# Greasy Helix, Charged Rim: Designing a Binder for a MarR-Family Regulator

## The site and its chemical problem

The target was a DNA-binding transcriptional regulator of the MarR family from *Amycolatopsis*, possibly one domain of a longer protein. Proteins of this family typically bind DNA as dimers and switch genes on or off.

Target sequence: MGAQGGQLRIVTALARTGFLVNAAYLETSREYGLTAQQGQLLSVLRSRPMGMGELGAVLGLAKSTVTGLIDRTERPGLVRRERDPGDSRAVRVALTEHGREIAEAFFADIYRRIEELQISLTATERRTLAQLLSRVVADNKVSVVFMEPSETPRS

The site posed a mixed problem. The target's helices offered nonpolar surface at F19, L20, A23 and L26, but arginines R16, R30 and R72 sat around it, along with the acid E27 and the polar N22. A binder had to bury grease against grease without leaving those charges unanswered.

The starting design was a minibinder of 68 residues. Its second and third helices, and the loop between them, faced the target.

Starting binder sequence: MDELIEEIEELLEEIRELAGADDDDLKLFKRLFNMIVNSSGFDDEVPEAELEQLADQASLYIEIIKED

A model of the two together, with the target as the first chain:
């Protein structure tokens, strides 16, 4: 049975919503001169500096890929490598002051774009949707592409 | 890389054939594709991971259209 009156099956609705969210993320990334991976790096570093091994685990990337990503993000001055205060032989990555300014603006713009996708929903409908999607996310332990300000990355 | 770009072009043509040239989702996929291949960020390299994701999404969309 196909959709009638514009109602989609749940699988189709989720998939097409995912396309829209990804498009918002990619378009905003390009407005800031970032690739999707660079945006993800900025997202996880908003909470705190991280070591190279931890970044690999959180981002789901091999060490050589993380090194290249950091090089490309350090070049425009958004992140920097620094010595770990707890182990002077270890390196960790942190946002620079400029990087934090860019990251905060970038994520504010993404939040605004995603909210615009929901313009026809009432406040109650948005809360209900968030509650249902939060349950799905919690049940599946997804990696963080996109963090709430209060979230802490898990490795 | 050239193979992945060709794959996406074929997927977009299939969407056009199935949904029509004015389909809003086709326009979105084309906009994203052009943005990725014309990326001029801080490197000139086209991000393969973004193209792979776009290909997966376009393939899924084709499956959704065919089921309707």
């Amino acid at each position: 049975m196909g959709a009638q009156g514009g109602q989609l099956r749940i699988v189709t609705a989720l998939a097409r919503t995912g396309f829209l969210v990804n498009a918002a993320y990619l378009e905003t990334s390009r407005e800031y001169g970032l690739t999707a991976q660079q945006g993800q790096l900025l997202s996880v570093l908003r909470s705190r500096p991280m070591g190279m091994g931890e970044l690999g685990a959180v981002l789901g990337l091999a060490k050589s890929t993380v090194t290249g990503l950091i090089d490309r993000t350090e070049r425009p001055g958004l992140v920097r490598r620094e010595r770990d205060p707890g182990d002077s032989r270890a390196v960790r990555v942190a946002l620079t002051e400029h990087g934090r300014e860019i990251a905060e603006a970038f994520f504010a713009d993404i939040y605004r774009r995603i909210e615009e996708l929901q313009i026809s929903l009432t406040a109650t409908e948005r809360r209900t949707l968030a509650q249902l999607l939060s349950r799905v996310v919690a049940d599946n332990k997804v990696s963080v592409v996109f963090m709430e300000p209060s979230e802490t990355p898990r490795s | 890389m050239d193979e992945l770009i060709e794959e996406i072009e074929e997927l977009l043509e299939e969407i056009r054939e199935l949904a029509g040239a004015d389909d809003d989702d086709l326009k979105l996929f084309k906009r994203l594709f052009n943005m990725i291949v014309n990326s001029s960020g801080f490197d000139d390299e086209v991000p393969e991971a973004e193209l792979e994701q776009l290909a997966d999404q376009a393939s899924l969309y084709i499956e959704i259209i065919k089921e309707d």

In its modelled complex, the binder's F29 lay against the target's F19, while D25 and E50 formed salt bridges, pairings of opposite charges, with R16 and R30. Each variant was built on the running best, the strongest design up to that point, and replaced it only if predicted to bind better. The complexes and their ranking alike came from computation, not from experiment, so whether any of these designs really binds remained unknown.

## The second helix and the loop after it

The first variant carried F29→Y, in the middle of the binder's second helix. The replacement was predicted to be damaging, and the starting design stayed the running best. F29 had packed against the target's F19, ring near ring. With tyrosine, the model no longer settled on a reliable pose, so the new contacts could not be read. Tyrosine keeps the aromatic ring but adds a polar hydroxyl, which probably suited this greasy contact less well.

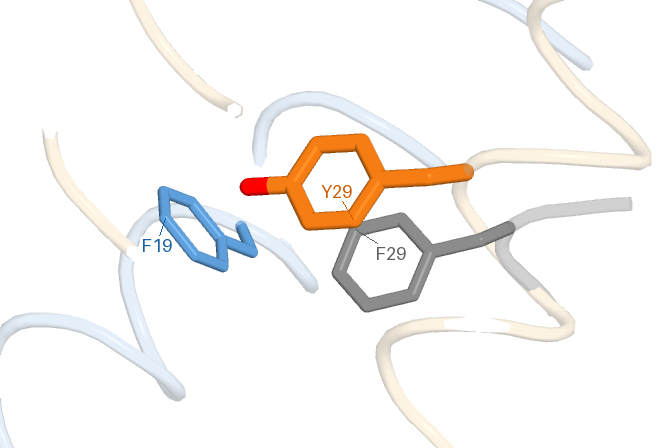
Close-up of the binder's F29→Y, with the old side chain in gray, the new one in orange and the target's F19 in blue. Throughout, dashed lines are the polar contacts of just the one model drawn; the description keeps to bonds found in a majority of the models.

The same swap was then made in the loop: F42→Y. This too was predicted to be damaging, so the starting design was kept. F42 had rested on the target's G33, and the tyrosine version gave no dependable placement. The likely reason was again the added hydroxyl, which made the side chain both larger and more polar.

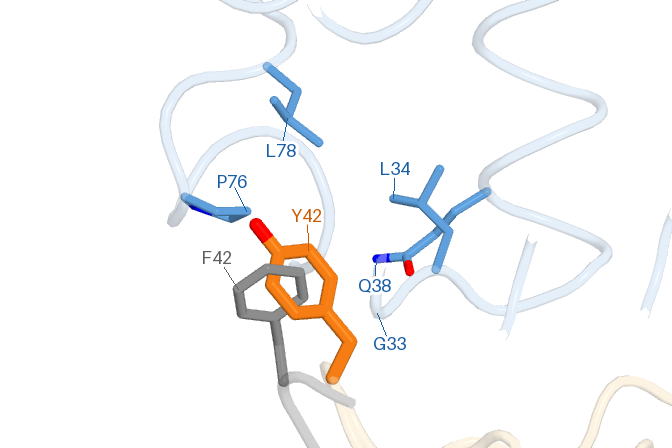
Close-up of F42→Y, with the target's G33, L34, Q38, P76 and L78.

Next came M35→R, near the end of the second helix. It was predicted to be damaging and was not carried forward. The methionine had packed on the target's L26, E27 and R30; the arginine variant had no trustworthy pose. A plausible cause was the positive charge brought close to R30, which the nearby acid E27 evidently did not offset.

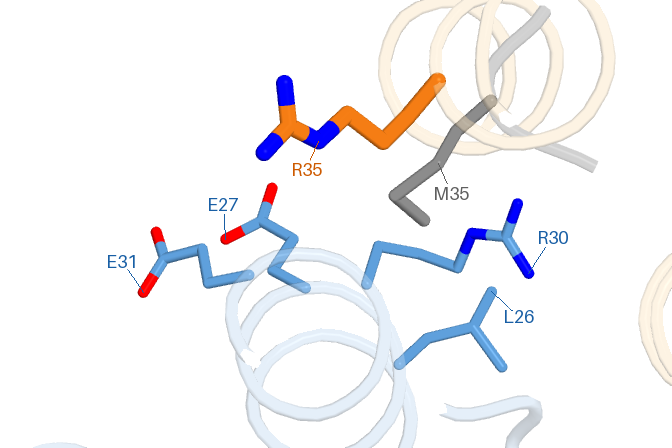
Close-up of M35→R, with the target's L26, E27, R30 and E31.

The same position was tried with a nonpolar side chain, M35→I. This replacement was predicted to be advantageous, and it became the running best. Isoleucine still packed on the target's E27 and R30 but gave up the methionine's contact with L26. The contacts alone did not explain the gain; at most, they fitted a position that accepted a compact nonpolar side chain more readily than a charged one.

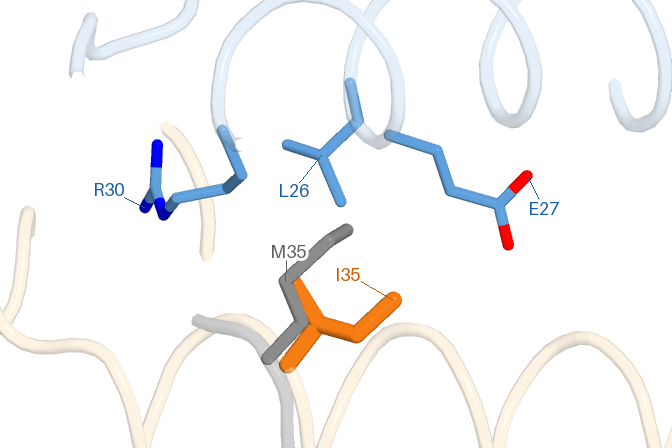
Close-up of M35→I, with the target's L26, E27 and R30.

One turn earlier on the helix, the next variant made the replacement L32→Q. It was predicted to be advantageous and was carried forward. The leucine had packed on the target's A23, L26 and E27, and the glutamine kept the first two. Elsewhere, the binder's L28 now reached L20 and its L60 reached F19, while Q53 lost its hydrogen bond to N22. Glutamine is about as long as leucine, which may be how it held its nonpolar neighbors while placing a polar group at this mixed site.

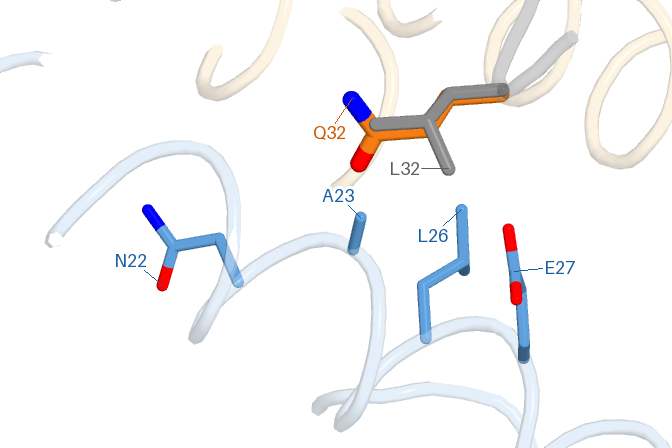
Close-up of L32→Q, with the target's N22, A23, L26 and E27.

## The third helix and its partners

Attention moved to the start of the third helix, with E50→R. The predicted effect was strongly damaging, and the running best stayed as it was. E50 had done several jobs at once: a salt bridge with the target's R30, a hydrogen bond from its side chain to the backbone of A36, and packing on L26, T35 and A36. The arginine variant reached no confident arrangement. Reversing the charge opposite R30 most likely turned attraction into repulsion.

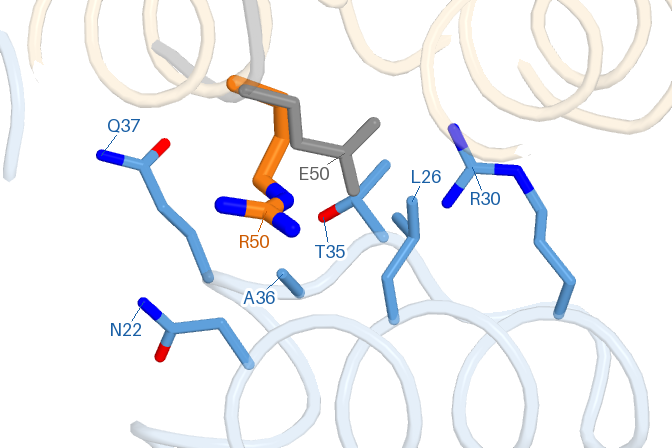
Close-up of E50→R, laid onto the earlier design's pose, with the target's N22, L26, R30, T35, A36 and Q37.

A triple variant followed: F29→M in the second helix, F42→Y in the loop and E67→Q near the end of the third helix. Together they were predicted to be damaging, and none was kept. M29 still packed on the target's F19, but Y42 lost even the light touch that F42 had made with R30 and G33, and Q67 brushed R9 much as E67 had. D25 gained packing on F19, whereas L60 lost its own there and Q57 no longer packed on N22. F42→Y had been damaging by itself in the starting design, so it may have contributed, but the shares could not be separated.

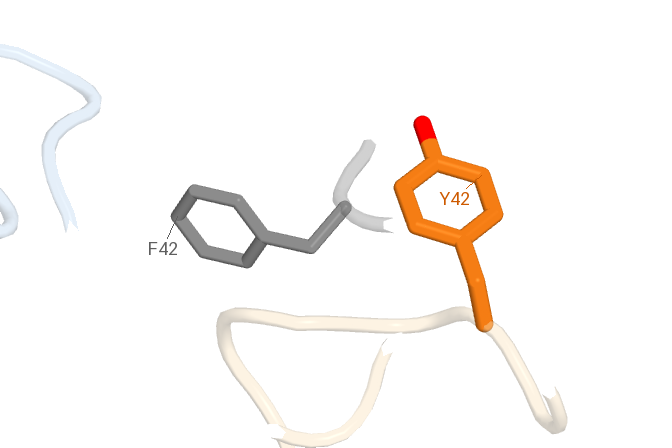
Close-up of F42→Y, with the old binder laid onto the new pose and no target residue close enough to be drawn.

Two residues that met opposite charges were changed next, R31→V in the second helix and E50→S in the third. The pair was predicted to be severely damaging and was dropped. R31 had packed on and formed a salt bridge with the target's E27, and E50 had held R30 and the A36 backbone. Neither new side chain could be placed with confidence. Valine and serine are both uncharged, so the loss of one or both salt bridges was a reasonable suspicion, though this variant could not say which mattered.

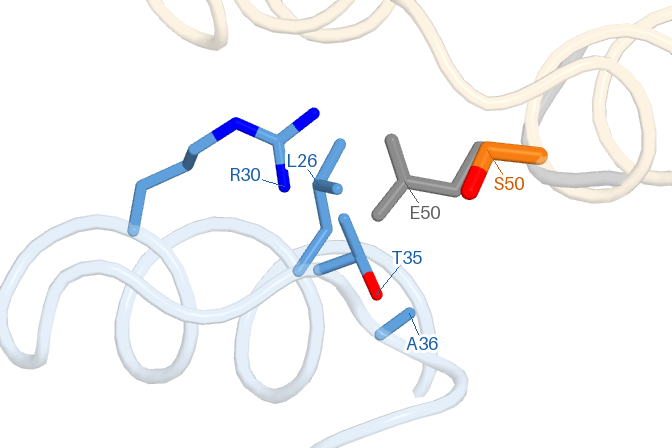
Close-up of E50→S, laid onto the earlier design's pose, with the target's L26, R30, T35 and A36.

The next variant made E50→S alone, with R31 left in place. It was again predicted to be strongly damaging, and the running best was unchanged. E50's contacts with the target's R30, A36, L26 and T35 could not be traced to any stable replacement. Serine is small and neutral, so it probably could not answer R30's charge. This one replacement was enough for a large loss, which left the part played by R31→V unknown.

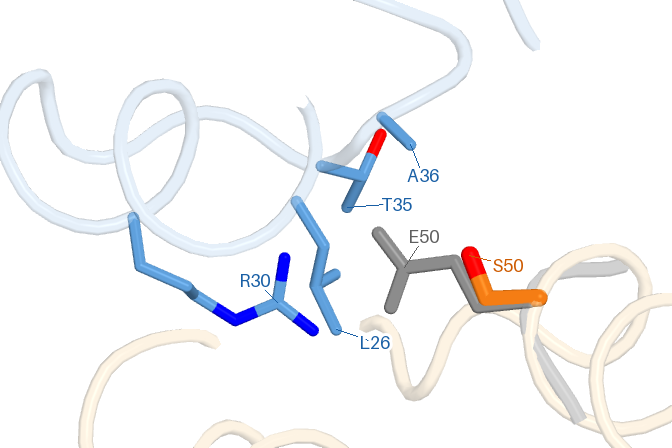
Close-up of E50→S made alone, laid onto the earlier design's pose, with the target's L26, R30, T35 and A36.

Farther along the third helix, Q57→I was combined with E67→Q. The outcome was predicted to be strongly damaging, and both were discarded. Q57 had packed on the target's F19 and N22 and hydrogen-bonded to N22, while E67 had only grazed R9. The model offered no reliable pose for the variant. Isoleucine cannot form a side-chain hydrogen bond, so N22 may have been left unsatisfied, but E67→Q came along and its share was not isolated.

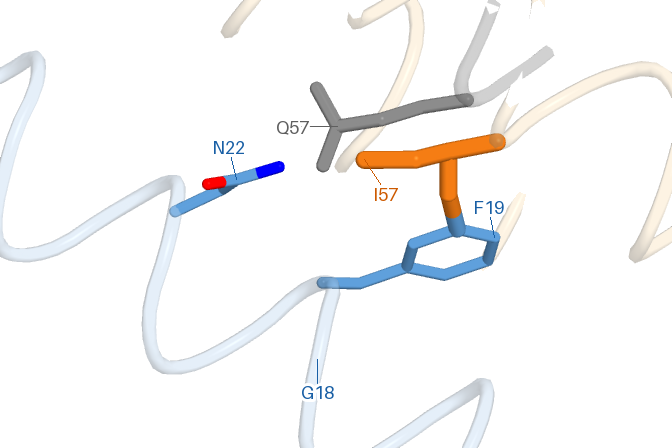
Close-up of Q57→I, with the target's G18, F19 and N22.

## Around the contact: helix ends and outward faces

The next pair was K30→E in the second helix and I64→L in the third. Together they were predicted to be advantageous, and both entered the running best. Position 30 had no lasting contact with the target before or after, and position 64 packed on T12 either way. The contacts therefore did not explain the gain, nor which replacement brought it.

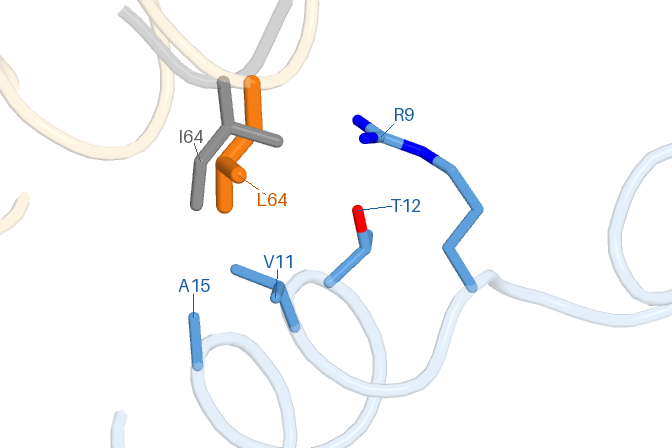
Close-up of I64→L, with the target's R9, V11, T12 and A15.

Three replacements came next: I5→V in the first helix, and V46→A and P47→I at the start of the third. The combination was predicted to be advantageous and became the running best. Position 5 touched nothing on the target in either version. A46 packed on T35, which V46 had not done, while P47's packing on T35 gave way to a faint touch of I47 on R30. Nearby, F42 now packed on R30 and L34, and R31 packed on E27. The smaller alanine may have allowed a closer fit, but the three changes were never separated.

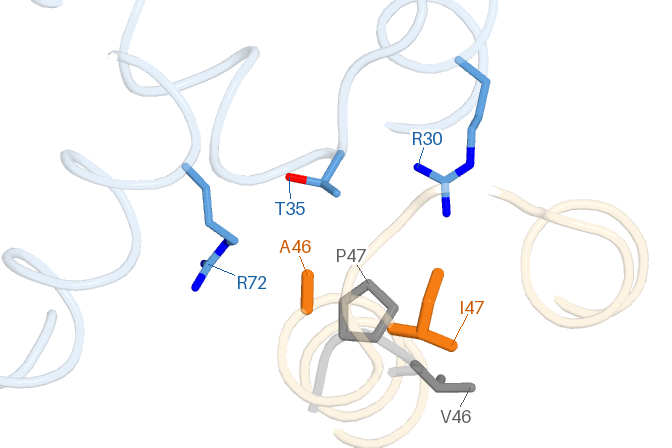
Close-up of P47→I and V46→A, with the target's R30, T35 and R72.

Two acids in the third helix were then shortened, E45→D and E67→D. The pair was predicted to be tolerated, with binding about the same, and the running best was retained. The glutamates had made only light contact with the target's R72 and R9, and the aspartates made none that lasted. Since both charges were preserved and little contact was at stake, a neutral result was unsurprising.

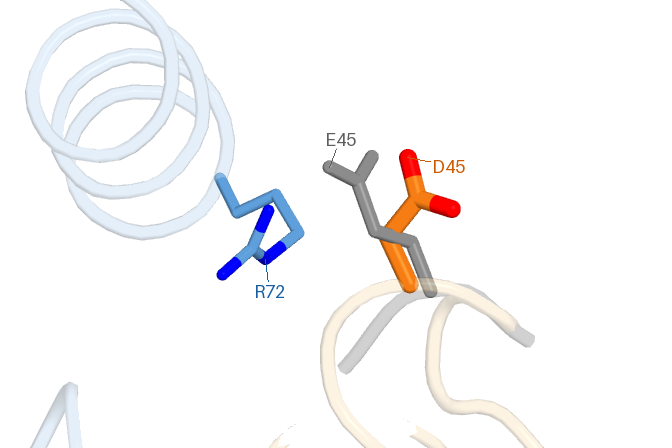
Close-up of E45→D, with the target's R72.

D2→E, in the first helix, lengthened an acid instead. It was predicted to be tolerated, and the running best did not change. Residue 2 stayed clear of the target in both versions. The binder's D68 gained a salt bridge with the target's R9, yet this brought no predicted benefit. Swapping one acid for another away from the contact probably mattered little.

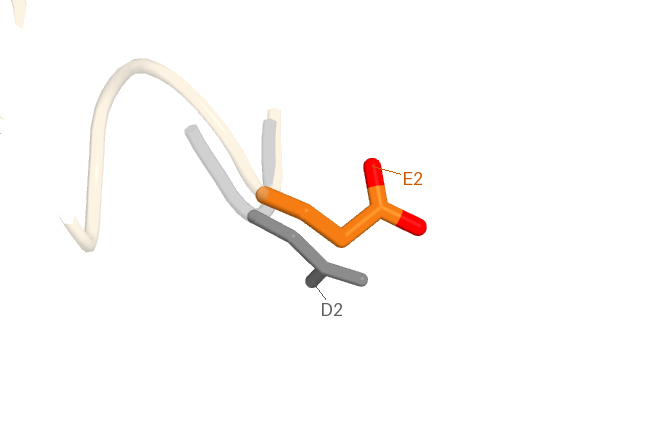
Close-up of D2→E, with no target residue close enough to be drawn.

In the second helix, V37→E put a charge where a nonpolar side chain had been. This, too, was predicted to be tolerated, and the design was not updated. Neither V37 nor E37 had a steady contact with the target, which probably explains why so large a change in polarity made so little difference.

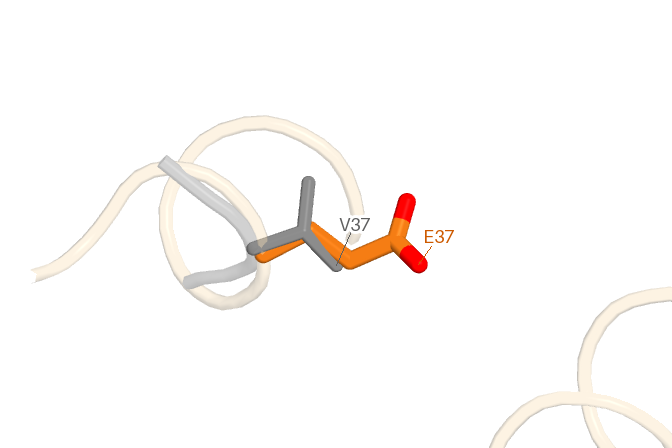
Close-up of V37→E, with no target residue close enough to be drawn.

The first helix was altered again with I8→V. Predicted binding was about the same, so the replacement was tolerated but not adopted. Position 8 met no target residue before or after. Across the interface, D43 and E45 gained salt bridges with the target's R75 and R72, and A46 packed on R72, but the prediction did not improve with them. The replacement itself merely trimmed one nonpolar side chain to a slightly smaller one.

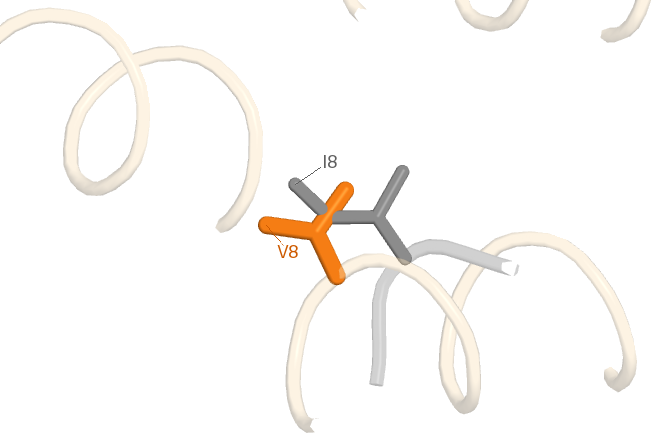
Close-up of I8→V, with no target residue close enough to be drawn.

## The loop, E50 and L28

Another triple variant joined S39→A in the loop to A46→L and E50→D in the third helix. It was predicted to be strongly damaging, and the running best stood. S39's hydrogen bond to the target's R30 shrank to a light touch. L46 kept T35 and added Q38 and R72. D50 kept the salt bridge with R30 and the hydrogen bond to the A36 backbone, added one to the Q37 backbone, and packed on T35 and A36 instead of L26. D43 and E45 gained salt bridges with R75 and R72, while R31 lost its packing on E27. So many surviving and added contacts did not account for the large loss, and no single replacement could be blamed.

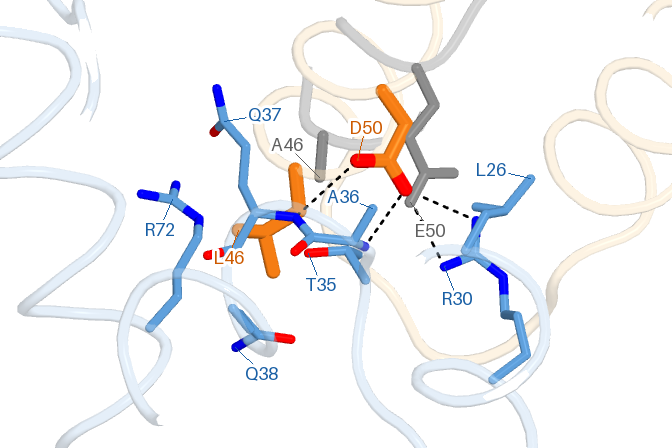
Close-up of E50→D and A46→L, with the target's L26, R30, T35, A36, Q37, Q38 and R72.

L28→Q, in the second helix, made the same kind of change as L32→Q had. Here it was predicted to be damaging, and leucine was kept. L28 had packed on the target's F19, L20 and A23; Q28 held only A23, and R31 again lost its packing on E27. A polar amide was probably a poor match for the nonpolar surface around F19 and L20.

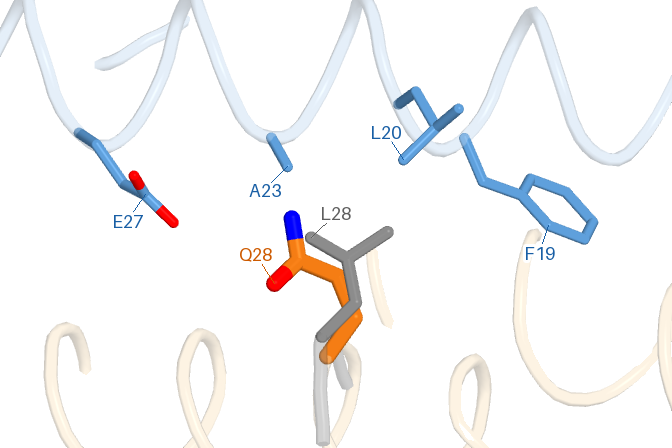
Close-up of L28→Q, with the target's F19, L20, A23 and E27.

The overall best was therefore the design that had taken up I5→V, V46→A and P47→I, on top of M35→I, L32→Q, K30→E and I64→L. It was predicted to bind far better than the starting design.

Final binder sequence: MDELVEEIEELLEEIRELAGADDDDLKLFERQFNIIVNSSGFDDEAIEAELEQLADQASLYIELIKED

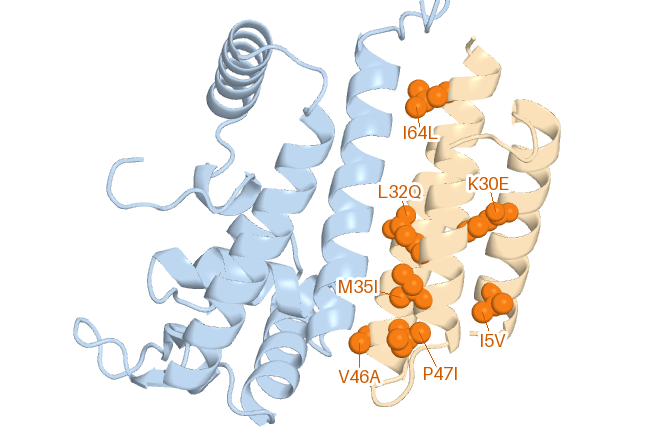
The whole final complex, with the target in pale blue, the binder in pale orange and the side chains that differ from the start as orange spheres.

## What this target wants from a binder

The predictions favored a greasy center with precisely placed charges around it. Against the target's F19, L20 and A23, they favored phenylalanine at binder position 29 and leucine at 28; tyrosine at 29 and glutamine at 28 were each damaging alone. In the loop, they favored phenylalanine at 42, near G33 and L34, over tyrosine.

The clearest demand came from the target's R30 and the neighboring A36 backbone, which called for glutamate at position 50. Arginine and serine each caused large predicted losses alone, and aspartate appeared in a strongly damaging combination, so even a shorter acid was a doubtful substitute.

Polarity had to be judged position by position. Glutamine was favored at 32, beside A23 and L26, though not at 28. At 35, isoleucine was favored and arginine was not, which advised against positive charge near R30. Glutamine at 57, facing N22, looked worth keeping, although its replacement was tested only alongside another. The gains linked to positions 5, 30, 46, 47 and 64 also came from combinations, so their separate worth stayed open.

Away from the contact, at positions 2, 8 and 37, the single replacements tried were tolerated. Added salt bridges at the rim, to R9, R72 or R75, did not by themselves bring a predicted gain. The predictions favored protecting the nonpolar center and E50 before decorating the edges.